Scientist: The target is endoribonuclease YbeY from the Patescibacteria group, and the binder is a nanobody, each numbered sequentially along the chain shown.
Target sequence: MISIEVMNLTKQKIAEKDVMLTIKKIIKKLRQKKGFSFLKTVDLSIAFIGEGEMKKINKKYRKINKPTDELSFLLSKTKTKLSGEILLCPTIINQKNYSLLTTHYSLKLNYLLAHAFLHLCGFDHKTNKQYKVMEKIAKKLY
Starting binder sequence: QVQLQESGGGLVQAGGSLRLSCAASGSKLIVYDAGWYRQAPGKQREFVAISEARTTRYAGSVKGRFTISRDNAKNTVYLQMNSLEPEDTAVYYCNVEKFSQQYWGQGTQVTVSA

A model of the two together, with the target as the first chain:
């Protein structure tokens, strides 16, 4: 079962239905891979928030006094269930390039949704090697 | 929309203990601040305890006796109250702040008899 809530707490227009479809597609593709049995049940919240709110949360939880494009917070991960929250800041997403062949906002958002969800699943990109592995997986999800 | 329901209040003798619960519904509570406030008859609502990310703070009058905690898997916030005094008699309210929006419960009565 996949249960997704999407909310927009910003003044920017967000195609919430498209976000919902994209994240469901990402989850369904990952479910079919070996080692992702914990995605049998997914309970996920996705919230779009402003720069000020993102900065406040990033400072409280990461001790970094600036906004960021994405934060992921895991609630639980069992053998068959993943639950958590993804926070996205459209203003910062608009400003970043992500080394894509396009600057189209919807493609940047799809890229970030895939990366945010992989972070929630426990993937990391602190090294160049980890980044390249995560990037290779993410590109096949959208 | 977050809806909050307190429980666990009641009548207790001085020196006794109670644990208040605040069950949340309507939205998932992962990134949020939670607190407890109280209001005695004829007095203003006053701060009791707050949990913010990884820190907690208490009103001086309850420090060392009360403990705020959370169980995010149960979507519930708790207030453990020990060494209760008659001056702790009040209606206790749960408060949640998520994304700069405030949510309040209906309150639960705590009465501490001498």
């Amino acid at each position: 079962m996949i249960s997704i809530e999407v909310m927009n707490l910003t003044k920017q227009k967000i195609a919430e239905k498209d976000v919902m479809l994209t994240i469901k597609k990402i989850i369904k593709k990952l479910r079919q891979k070996k080692g992702f049995s914990f995605l049998k049940t997914v309970d996920l919240s996705i919230a779009f928030i402003g720069e000020g709110e993102m900065k406040k949360i990033n400072k409280k939880y990461r001790k970094i006094n600036k906004p960021t494009d994405e934060l992921s917070f895991l609630l639980s991960k069992t053998k068959t269930k993943l639950s958590g929250e993804i926070l996205l800041c459209p203003t910062i997403i608009n400003q970043k390039n992500y080394s894509l062949l396009t600057t189209h906002y919807s493609l940047k958002l799809n890229y970030l949704l895939a990366h945010a969800f992989l972070h929630l699943c426990g993937f990391d990109h602190k090294t160049n090697k980890q980044y390249k592995v995560m990037e290779k997986i993410a590109k096949k999800l959208y | 929309q977050v809806q909050l329901q307190e429980s666990g209040g009641g009548l207790v003798q001085a020196g006794g203990s109670l644990r208040l619960s605040c069950a949340a519904s309507g939205s998932k509570l992962i990134v949020y601040d939670a607190g407890w406030y109280r209001q005695a008859p004829g007095k203003q609502r006053e701060f009791v305890a707050i949990s913010e990310a990884r820190t907690t703070r208490y009103a001086g009058s309850v420090k060392g006796r009360f403990t705020i905690s959370r169980d995010n898997a149960k979507n519930t916030v708790y207030l453990q109250m020990n060494s209760l005094e008659p001056e702790d008699t009040a209606v206790y309210y749960c408060n949640v702040e998520k994304f700069s929006q405030q949510y309040w419960g209906q309150g639960t009565q705590v009465t501490v008899s001498a």
The structures and the binding effects discussed here all come from computation, not from measurement. The first candidate carries four mutations: glycine 26 to serine, tyrosine 32 to aspartate, alanine 53 to serine and serine 100 to alanine. How does it do?

Colleague: It is predicted to be badly damaging, so the starting design stays the incumbent. In that design, Ser100 in CDR3 hydrogen-bonds to the target's Glu53, and Ala53 in CDR2 packs against the target's Lys60 and Tyr61. Gly26 and Tyr32, both in CDR1, make only slight contact. The model finds no reliable pose for the variant, so its new contacts can't be read. Alanine can't replace the serine side chain's hydrogen bond, which may contribute, but four mutations came together and none can be singled out.

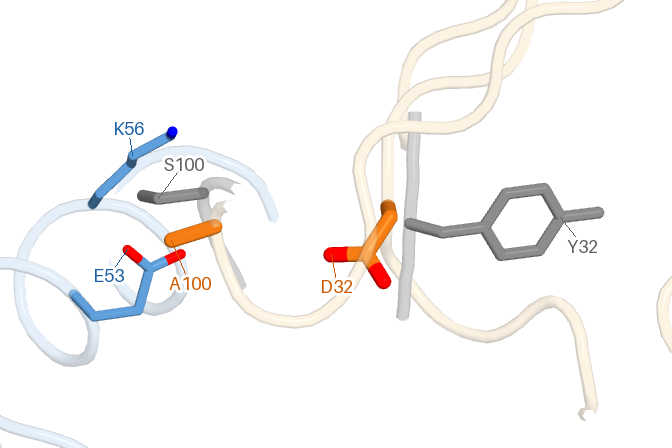
Close-up of serine 100 to alanine and tyrosine 32 to aspartate near the target's Glu53 and Lys56, with the variant laid onto the earlier design's pose (old side chains gray, new ones orange, target residues blue). In every panel, a dashed line is a polar contact in that particular model; the description keeps to bonds found in a majority of the models.

Scientist: The next candidate has one mutation in CDR3, phenylalanine 99 to arginine. What happens there?

Colleague: It is predicted to be harmless, roughly level with the incumbent, which stays in place. Phe99 sits among the target's Leu9, Ala47, Ile49, Ile57 and Leu87, a greasy patch that suits an aromatic ring. Arg99 leaves it and only grazes the target's Ile4 and Glu5, because the whole binder is modelled in a different pose. The result therefore doesn't show that arginine fits the original patch, and the contacts don't explain why the two come out level.

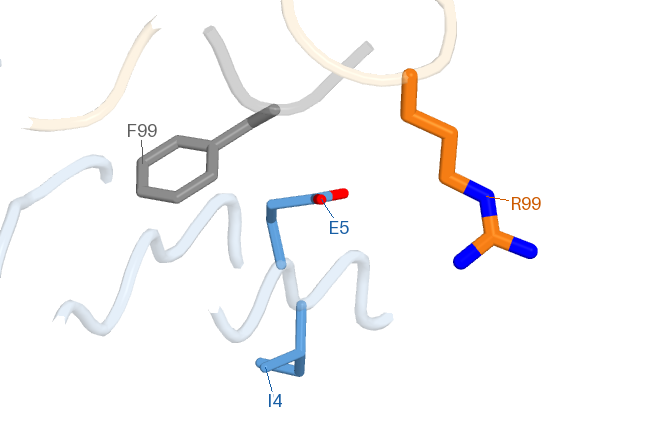
Close-up of phenylalanine 99 to arginine near the target's Ile4 and Glu5, with the old binder laid onto the new pose.

Scientist: And a gentler change at the same place, phenylalanine 99 to leucine?

Colleague: That one comes out far behind in the prediction, and the incumbent is unchanged. Leucine is still greasy, but the model no longer settles on a trustworthy pose. A likely reason is that leucine is smaller and has no aromatic ring, so it fills the patch around the target's Ile49 and Leu87 less well.

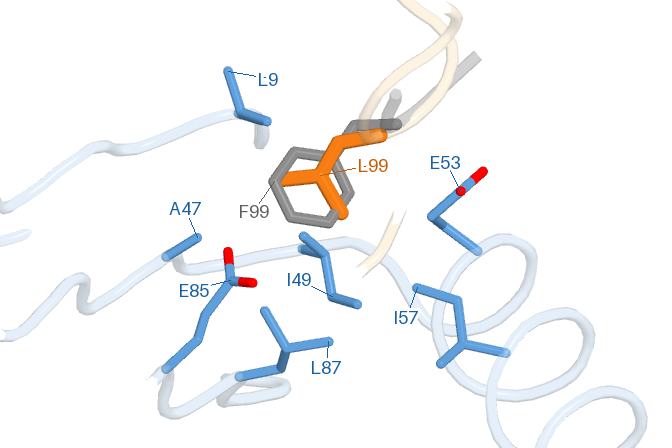
Close-up of phenylalanine 99 to leucine, with the target's Leu9, Ala47, Ile49, Glu53, Ile57, Glu85 and Leu87.

Scientist: The next candidate changes three CDR1 residues and one in CDR2: serine 27 to glutamine, lysine 28 to isoleucine, isoleucine 30 to valine and arginine 54 to leucine. What is the verdict?

Colleague: This set is predicted to be helpful and becomes the new incumbent. Lys28 gives up a salt bridge with the target's Asp43, and Ile28 merely brushes Glu85. Val30 now packs on the target's Phe73 and Leu75, while its backbone hydrogen-bonds to Tyr61 and Glu85. Next to it, the backbone of Val31 also gains a hydrogen bond to Glu85. Gln27 makes light contact, and Leu54 has no steady contact yet. The gains around Val30 may outweigh the lost salt bridge, though the four mutations can't be separated.

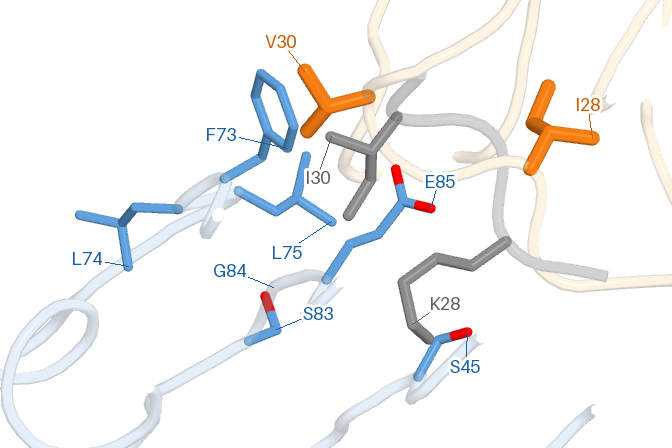
Close-up of isoleucine 30 to valine and lysine 28 to isoleucine, with the target's Ser45, Phe73, Leu74, Leu75, Ser83, Gly84 and Glu85.

Scientist: Now leucine 29 to phenylalanine, valine 31 to tyrosine, alanine 53 to isoleucine and phenylalanine 99 to asparagine, all on that incumbent?

Colleague: Together they are predicted to be severely damaging, and the incumbent holds. Before the change, Leu29 packs on the target's Glu85, Val31 nestles among Ile57, Tyr61, Phe73 and Leu87, and Phe99 fills its greasy patch. Afterwards no dependable pose remains. Asparagine is polar and poorly matched to the patch Phe99 occupies, which is a plausible part of the trouble, but the blame can't be divided among the four.

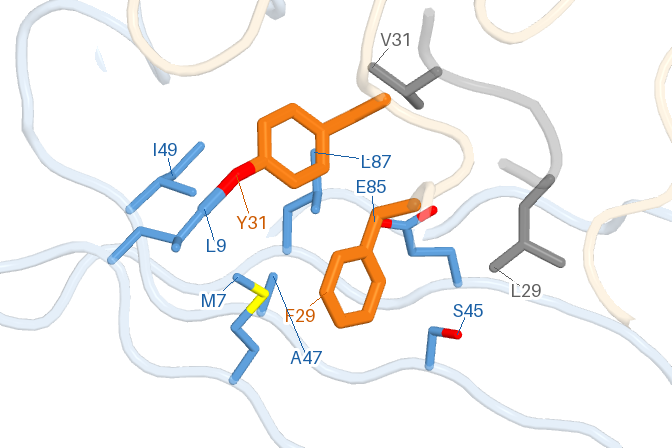
Close-up of valine 31 to tyrosine and leucine 29 to phenylalanine, with the target's Met7, Leu9, Ser45, Ala47, Ile49, Glu85 and Leu87.

Scientist: Next comes a single CDR2 mutation, alanine 53 to glycine. Does removing that methyl group matter?

Colleague: It comes out ahead in the prediction, and glycine 53 is carried forward in a new incumbent. Oddly, the contacts shrink: Ala53 packs on the target's Lys60 and Tyr61, whereas Gly53 just skims them. Contacts alone don't explain the gain. Perhaps the smaller residue relieves some crowding against that helix.

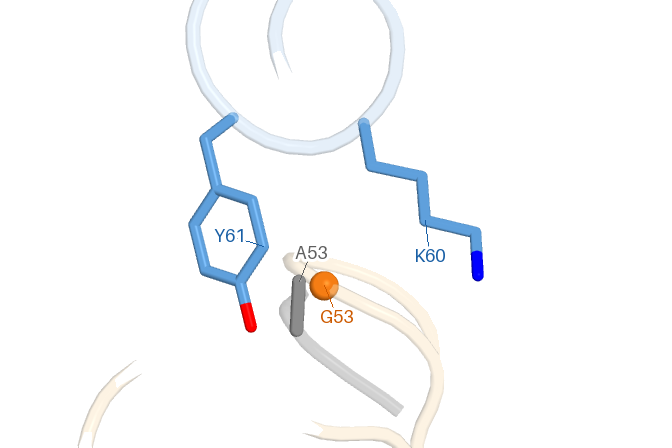
Close-up of alanine 53 to glycine, with the target's Lys60 and Tyr61.

Scientist: What about glutamate 97 to arginine, in CDR3?

Colleague: It is predicted to be highly damaging, so Glu97 stays. Neither side chain holds a steady contact in these two models, although Glu97 forms a salt bridge with the target's Lys56 in the starting design. The change shows up nearby: Ser100 loses its hydrogen bond to the target's Glu53, and Phe99 packs on Glu53 instead. Reversing the charge close to a positive lysine probably disfavors this arrangement.

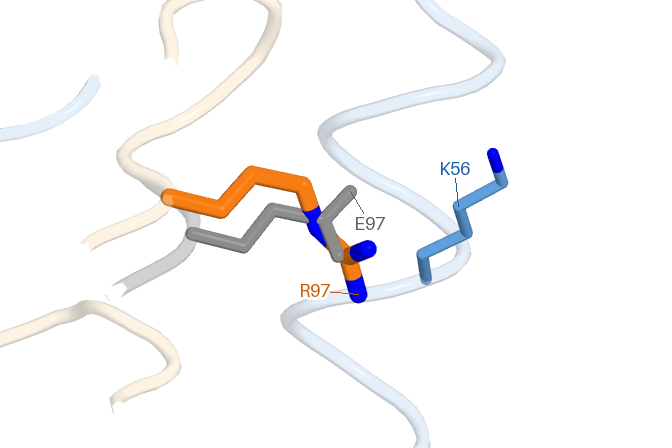
Close-up of glutamate 97 to arginine, with the target's Lys56.

Scientist: Back to CDR2, with glycine 53 to serine and leucine 54 to isoleucine together?

Colleague: The pair falls far behind in the prediction, and the incumbent remains. Ser53 actually gains contact, packing on the target's Lys60 and Tyr61 and hydrogen-bonding through its side chain to the backbone of Lys60. Leu54, which packs on Tyr61 in the incumbent, becomes an isoleucine with no steady contact. Isoleucine is just as greasy but shaped differently, which may cost it that packing. Which mutation does more harm is unresolved.

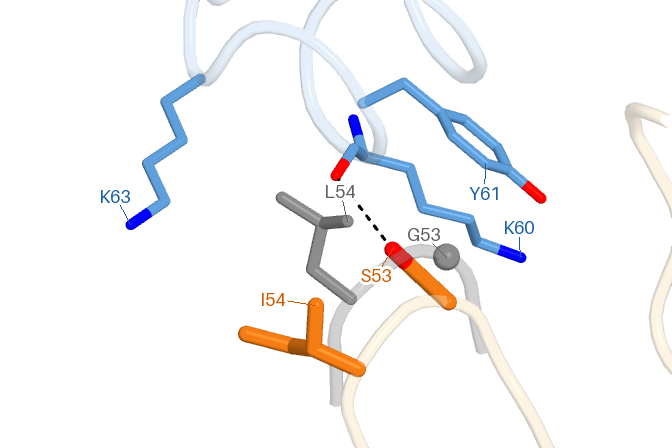
Close-up of glycine 53 to serine and leucine 54 to isoleucine, with the target's Lys60, Tyr61 and Lys63.

Scientist: Then a small enlargement in CDR1, valine 31 to isoleucine?

Colleague: It is predicted to be damaging, though not drastically, and Val31 is kept. Ile31 still packs on the target's Ile57, Tyr61 and Phe73, and its backbone still hydrogen-bonds to Glu85, but contact with Leu87 disappears. The site appears snug enough that one extra carbon fits less well.

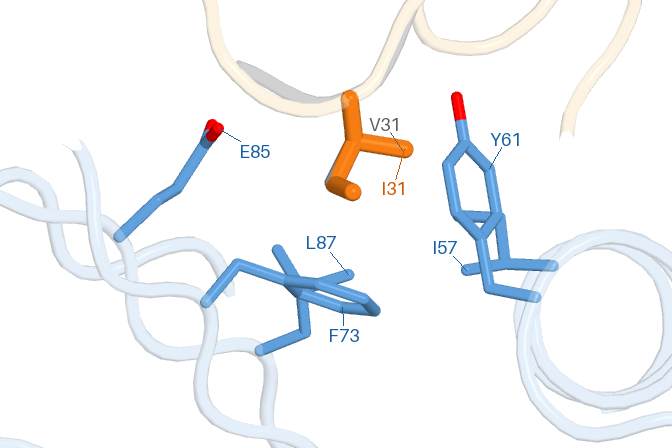
Close-up of valine 31 to isoleucine, with the target's Ile57, Tyr61, Phe73, Glu85 and Leu87.

Scientist: The following candidate puts charge back into CDR1 with isoleucine 28 to arginine, alongside leucine 54 to glycine in CDR2. Does the charge pay off?

Colleague: No, the combination is predicted to be very damaging, and the incumbent stands. Arg28 looks busy: it forms salt bridges with the target's Glu5 and Asp43, hydrogen-bonds to Ser3 and packs on Ser45. Yet the backbone of Val30 loses its hydrogen bond to Glu85, and Gly54 has no side chain with which to keep Leu54's packing on Tyr61. Those losses may outweigh the new charge pairs, but the two mutations aren't tested apart.

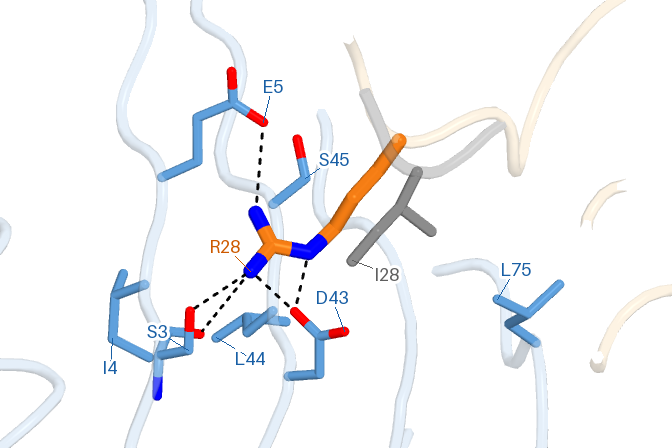
Close-up of isoleucine 28 to arginine, with the target's Ser3, Ile4, Glu5, Asp43, Leu44, Ser45 and Leu75.

Scientist: Position 99 again, this time phenylalanine 99 to isoleucine?

Colleague: It is predicted to be strongly damaging, and Phe99 remains. Here the pose can be read: Ile99 keeps packing on the target's Leu9 and Ile49 but loses Ala47, Ile57 and Leu87. The smaller, non-aromatic side chain seemingly can't span the whole patch.

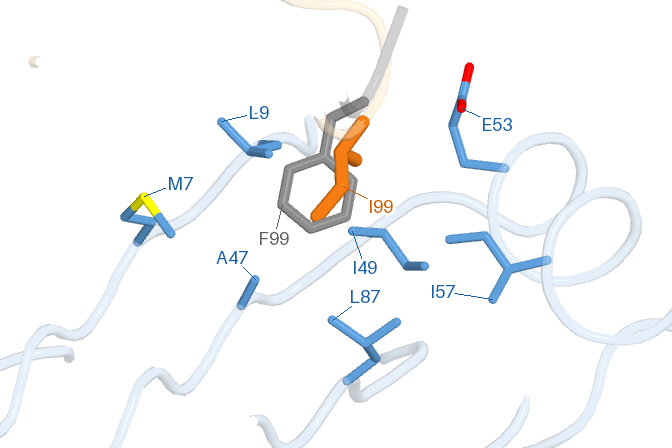
Close-up of phenylalanine 99 to isoleucine, with the target's Met7, Leu9, Ala47, Ile49, Glu53, Ile57 and Leu87.

Scientist: Next, leucine 29 to tyrosine in CDR1 with threonine 55 to aspartate in CDR2?

Colleague: This pair is predicted to be advantageous and becomes the new incumbent. Leu29 only grazes the target's Glu85, while Tyr29 packs on Asp43, Ser45, Gly84 and Glu85 and hydrogen-bonds to Asp43. Tyrosine suits this mixed edge, presumably because it offers both a broad ring and a polar hydroxyl. Residue 55 has no steady contact before or after, so its share of the gain is unknown.

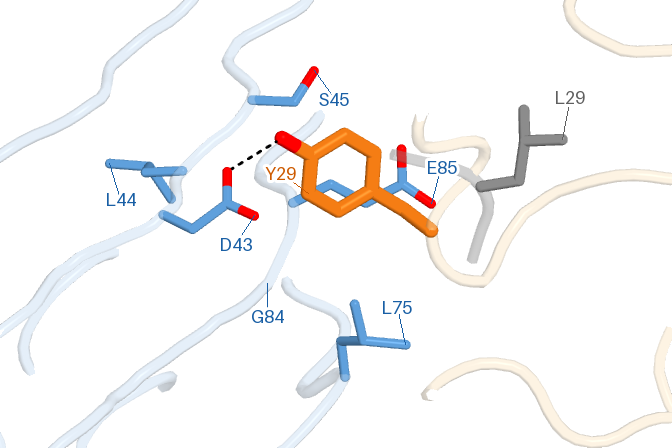
Close-up of leucine 29 to tyrosine, with the target's Asp43, Leu44, Ser45, Leu75, Gly84 and Glu85.

Scientist: And tyrosine 32 to threonine combined with leucine 54 to isoleucine?

Colleague: They come out far behind in the prediction, leaving the incumbent as it was. There, Tyr32's backbone hydrogen-bonds to the target's Tyr61, and Leu54 packs on Tyr61 while pairing backbone to backbone with Lys60. The variant has no pose worth reading. Either loss of bulk or the altered shape at 54 could be involved; the contacts can't decide.

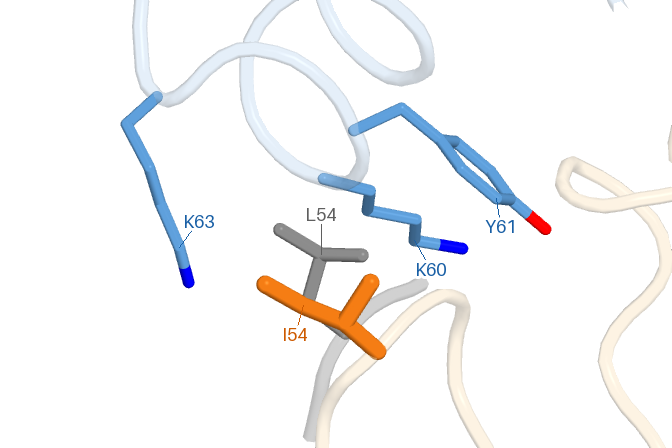
Close-up of leucine 54 to isoleucine near the target's Lys60, Tyr61 and Lys63, with the variant laid onto the earlier design's pose.

Scientist: How about two larger residues, glycine 53 to lysine and serine 100 to tryptophan?

Colleague: They are predicted to be extremely damaging, and the incumbent is retained. Gly53 lies lightly against the target's Lys60 and Tyr61, and Ser100 hydrogen-bonds to Glu53. Again the model gives no reliable pose. Lysine adds bulk and positive charge beside the target's own Lys60, a likely mismatch, but the tryptophan may be equally at fault.

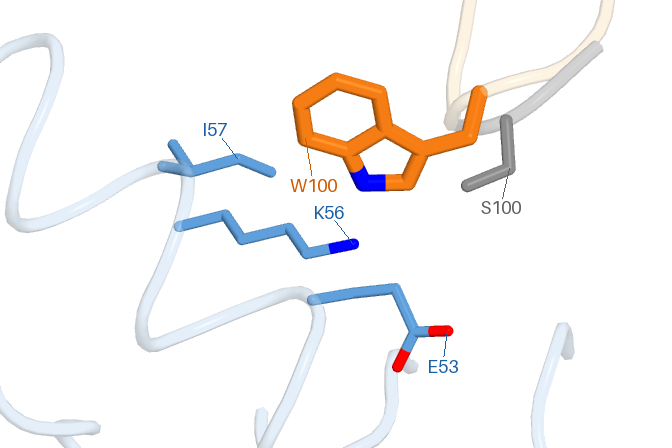
Close-up of serine 100 to tryptophan, with the target's Glu53, Lys56 and Ile57.

Scientist: Two more CDR3 mutations: phenylalanine 99 to valine and serine 100 to histidine?

Colleague: Also predicted to be deeply damaging, so both original residues stay. Val99 reaches only the target's Leu9, giving up Ala47, Ile49, Ile57 and Leu87, and His100 barely meets Glu53 where Ser100 hydrogen-bonds to it. Valine is probably too small for the patch, though histidine's part can't be excluded.

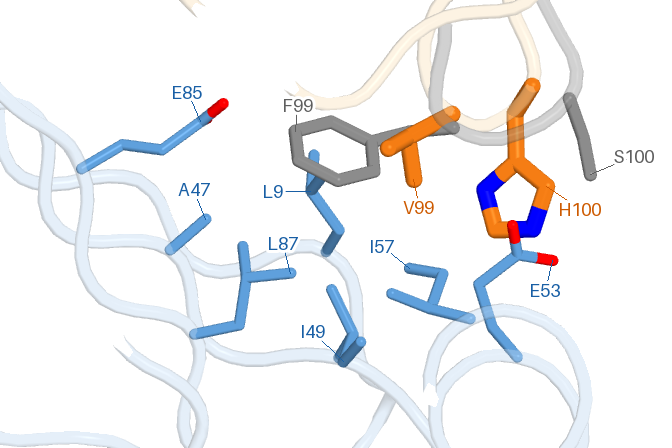
Close-up of phenylalanine 99 to valine and serine 100 to histidine, with the target's Leu9, Ala47, Ile49, Glu53, Ile57, Glu85 and Leu87.

Scientist: And valine 30 to alanine with phenylalanine 99 to tyrosine, which keeps the ring?

Colleague: This candidate is predicted to be harmful, but less severely, and the incumbent stays. Tyr99 retains most of the patch and hydrogen-bonds to the target's Glu85, but loses Ile49. Ala30 keeps its backbone hydrogen bonds to Tyr61 and Glu85 but no longer packs on Phe73 and Leu75. Alanine's smaller side chain covers less greasy surface, a plausible cost, although the pair isn't separated.

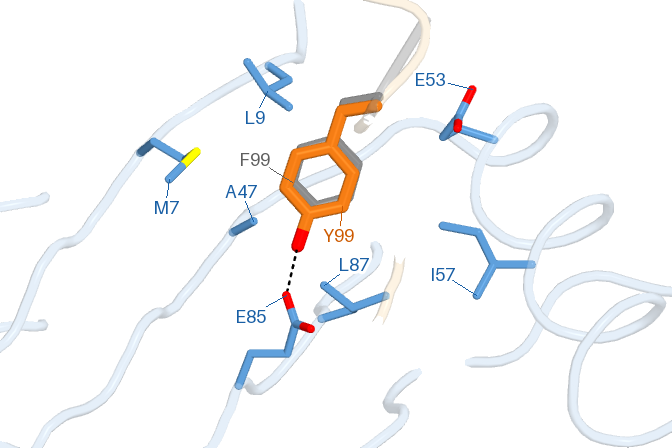
Close-up of phenylalanine 99 to tyrosine, with the target's Met7, Leu9, Ala47, Glu53, Ile57, Glu85 and Leu87.

Scientist: Which design does that leave as the best?

Colleague: The one with Tyr29 and Asp55, which also carries Gln27, Ile28, Val30, Gly53 and Leu54. It is predicted to be far better than the starting design, with a confidently modelled interface.
Final binder sequence: QVQLQESGGGLVQAGGSLRLSCAASGQIYVVYDAGWYRQAPGKQREFVAISEGLDTRYAGSVKGRFTISRDNAKNTVYLQMNSLEPEDTAVYYCNVEKFSQQYWGQGTQVTVSA

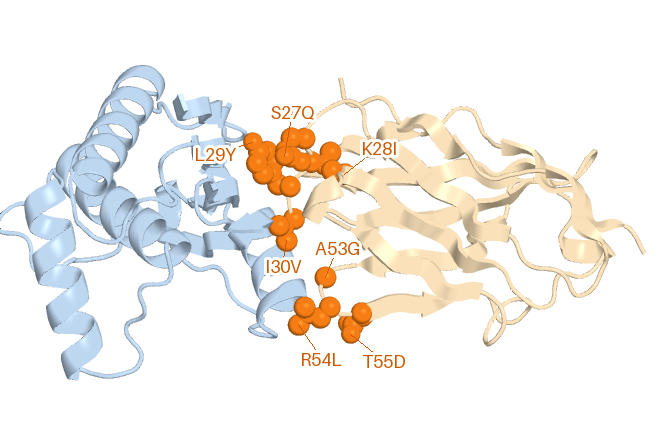
The whole final complex, with the target in pale blue, the binder in pale orange and the side chains that differ from the start as orange spheres.

Scientist: So what does this target want from a binder?

Colleague: The predictions favor a large aromatic at 99, set in the greasy patch of the target's Leu9, Ala47, Ile49, Ile57 and Leu87. Phenylalanine is the best residue tried in this pose; leucine and isoleucine each fail alone, and arginine draws level only by moving the binder. In CDR1, they favor valine at 31, compact enough for its pocket, and probably valine at 30 and tyrosine at 29, where the target turns more polar near Asp43 and Glu85.

Scientist: And the rest of the surface?

Colleague: Against the helix bearing Lys60 and Tyr61, glycine is favored at 53, and leucine looks best at 54, though 54 was only ever changed in company. Keep Glu97 rather than a positive charge near Lys56, and treat Ser100, which bonds to Glu53, as worth keeping; its replacements failed only in combinations. Asp33 and Lys98, modelled in salt bridges with Lys60 and Glu85, were never varied, so their importance is untested. Above all, avoid shrinking residue 99, and don't count new contacts as proof of improvement: Arg28 and Ser53 both gained them in candidates predicted to be much worse.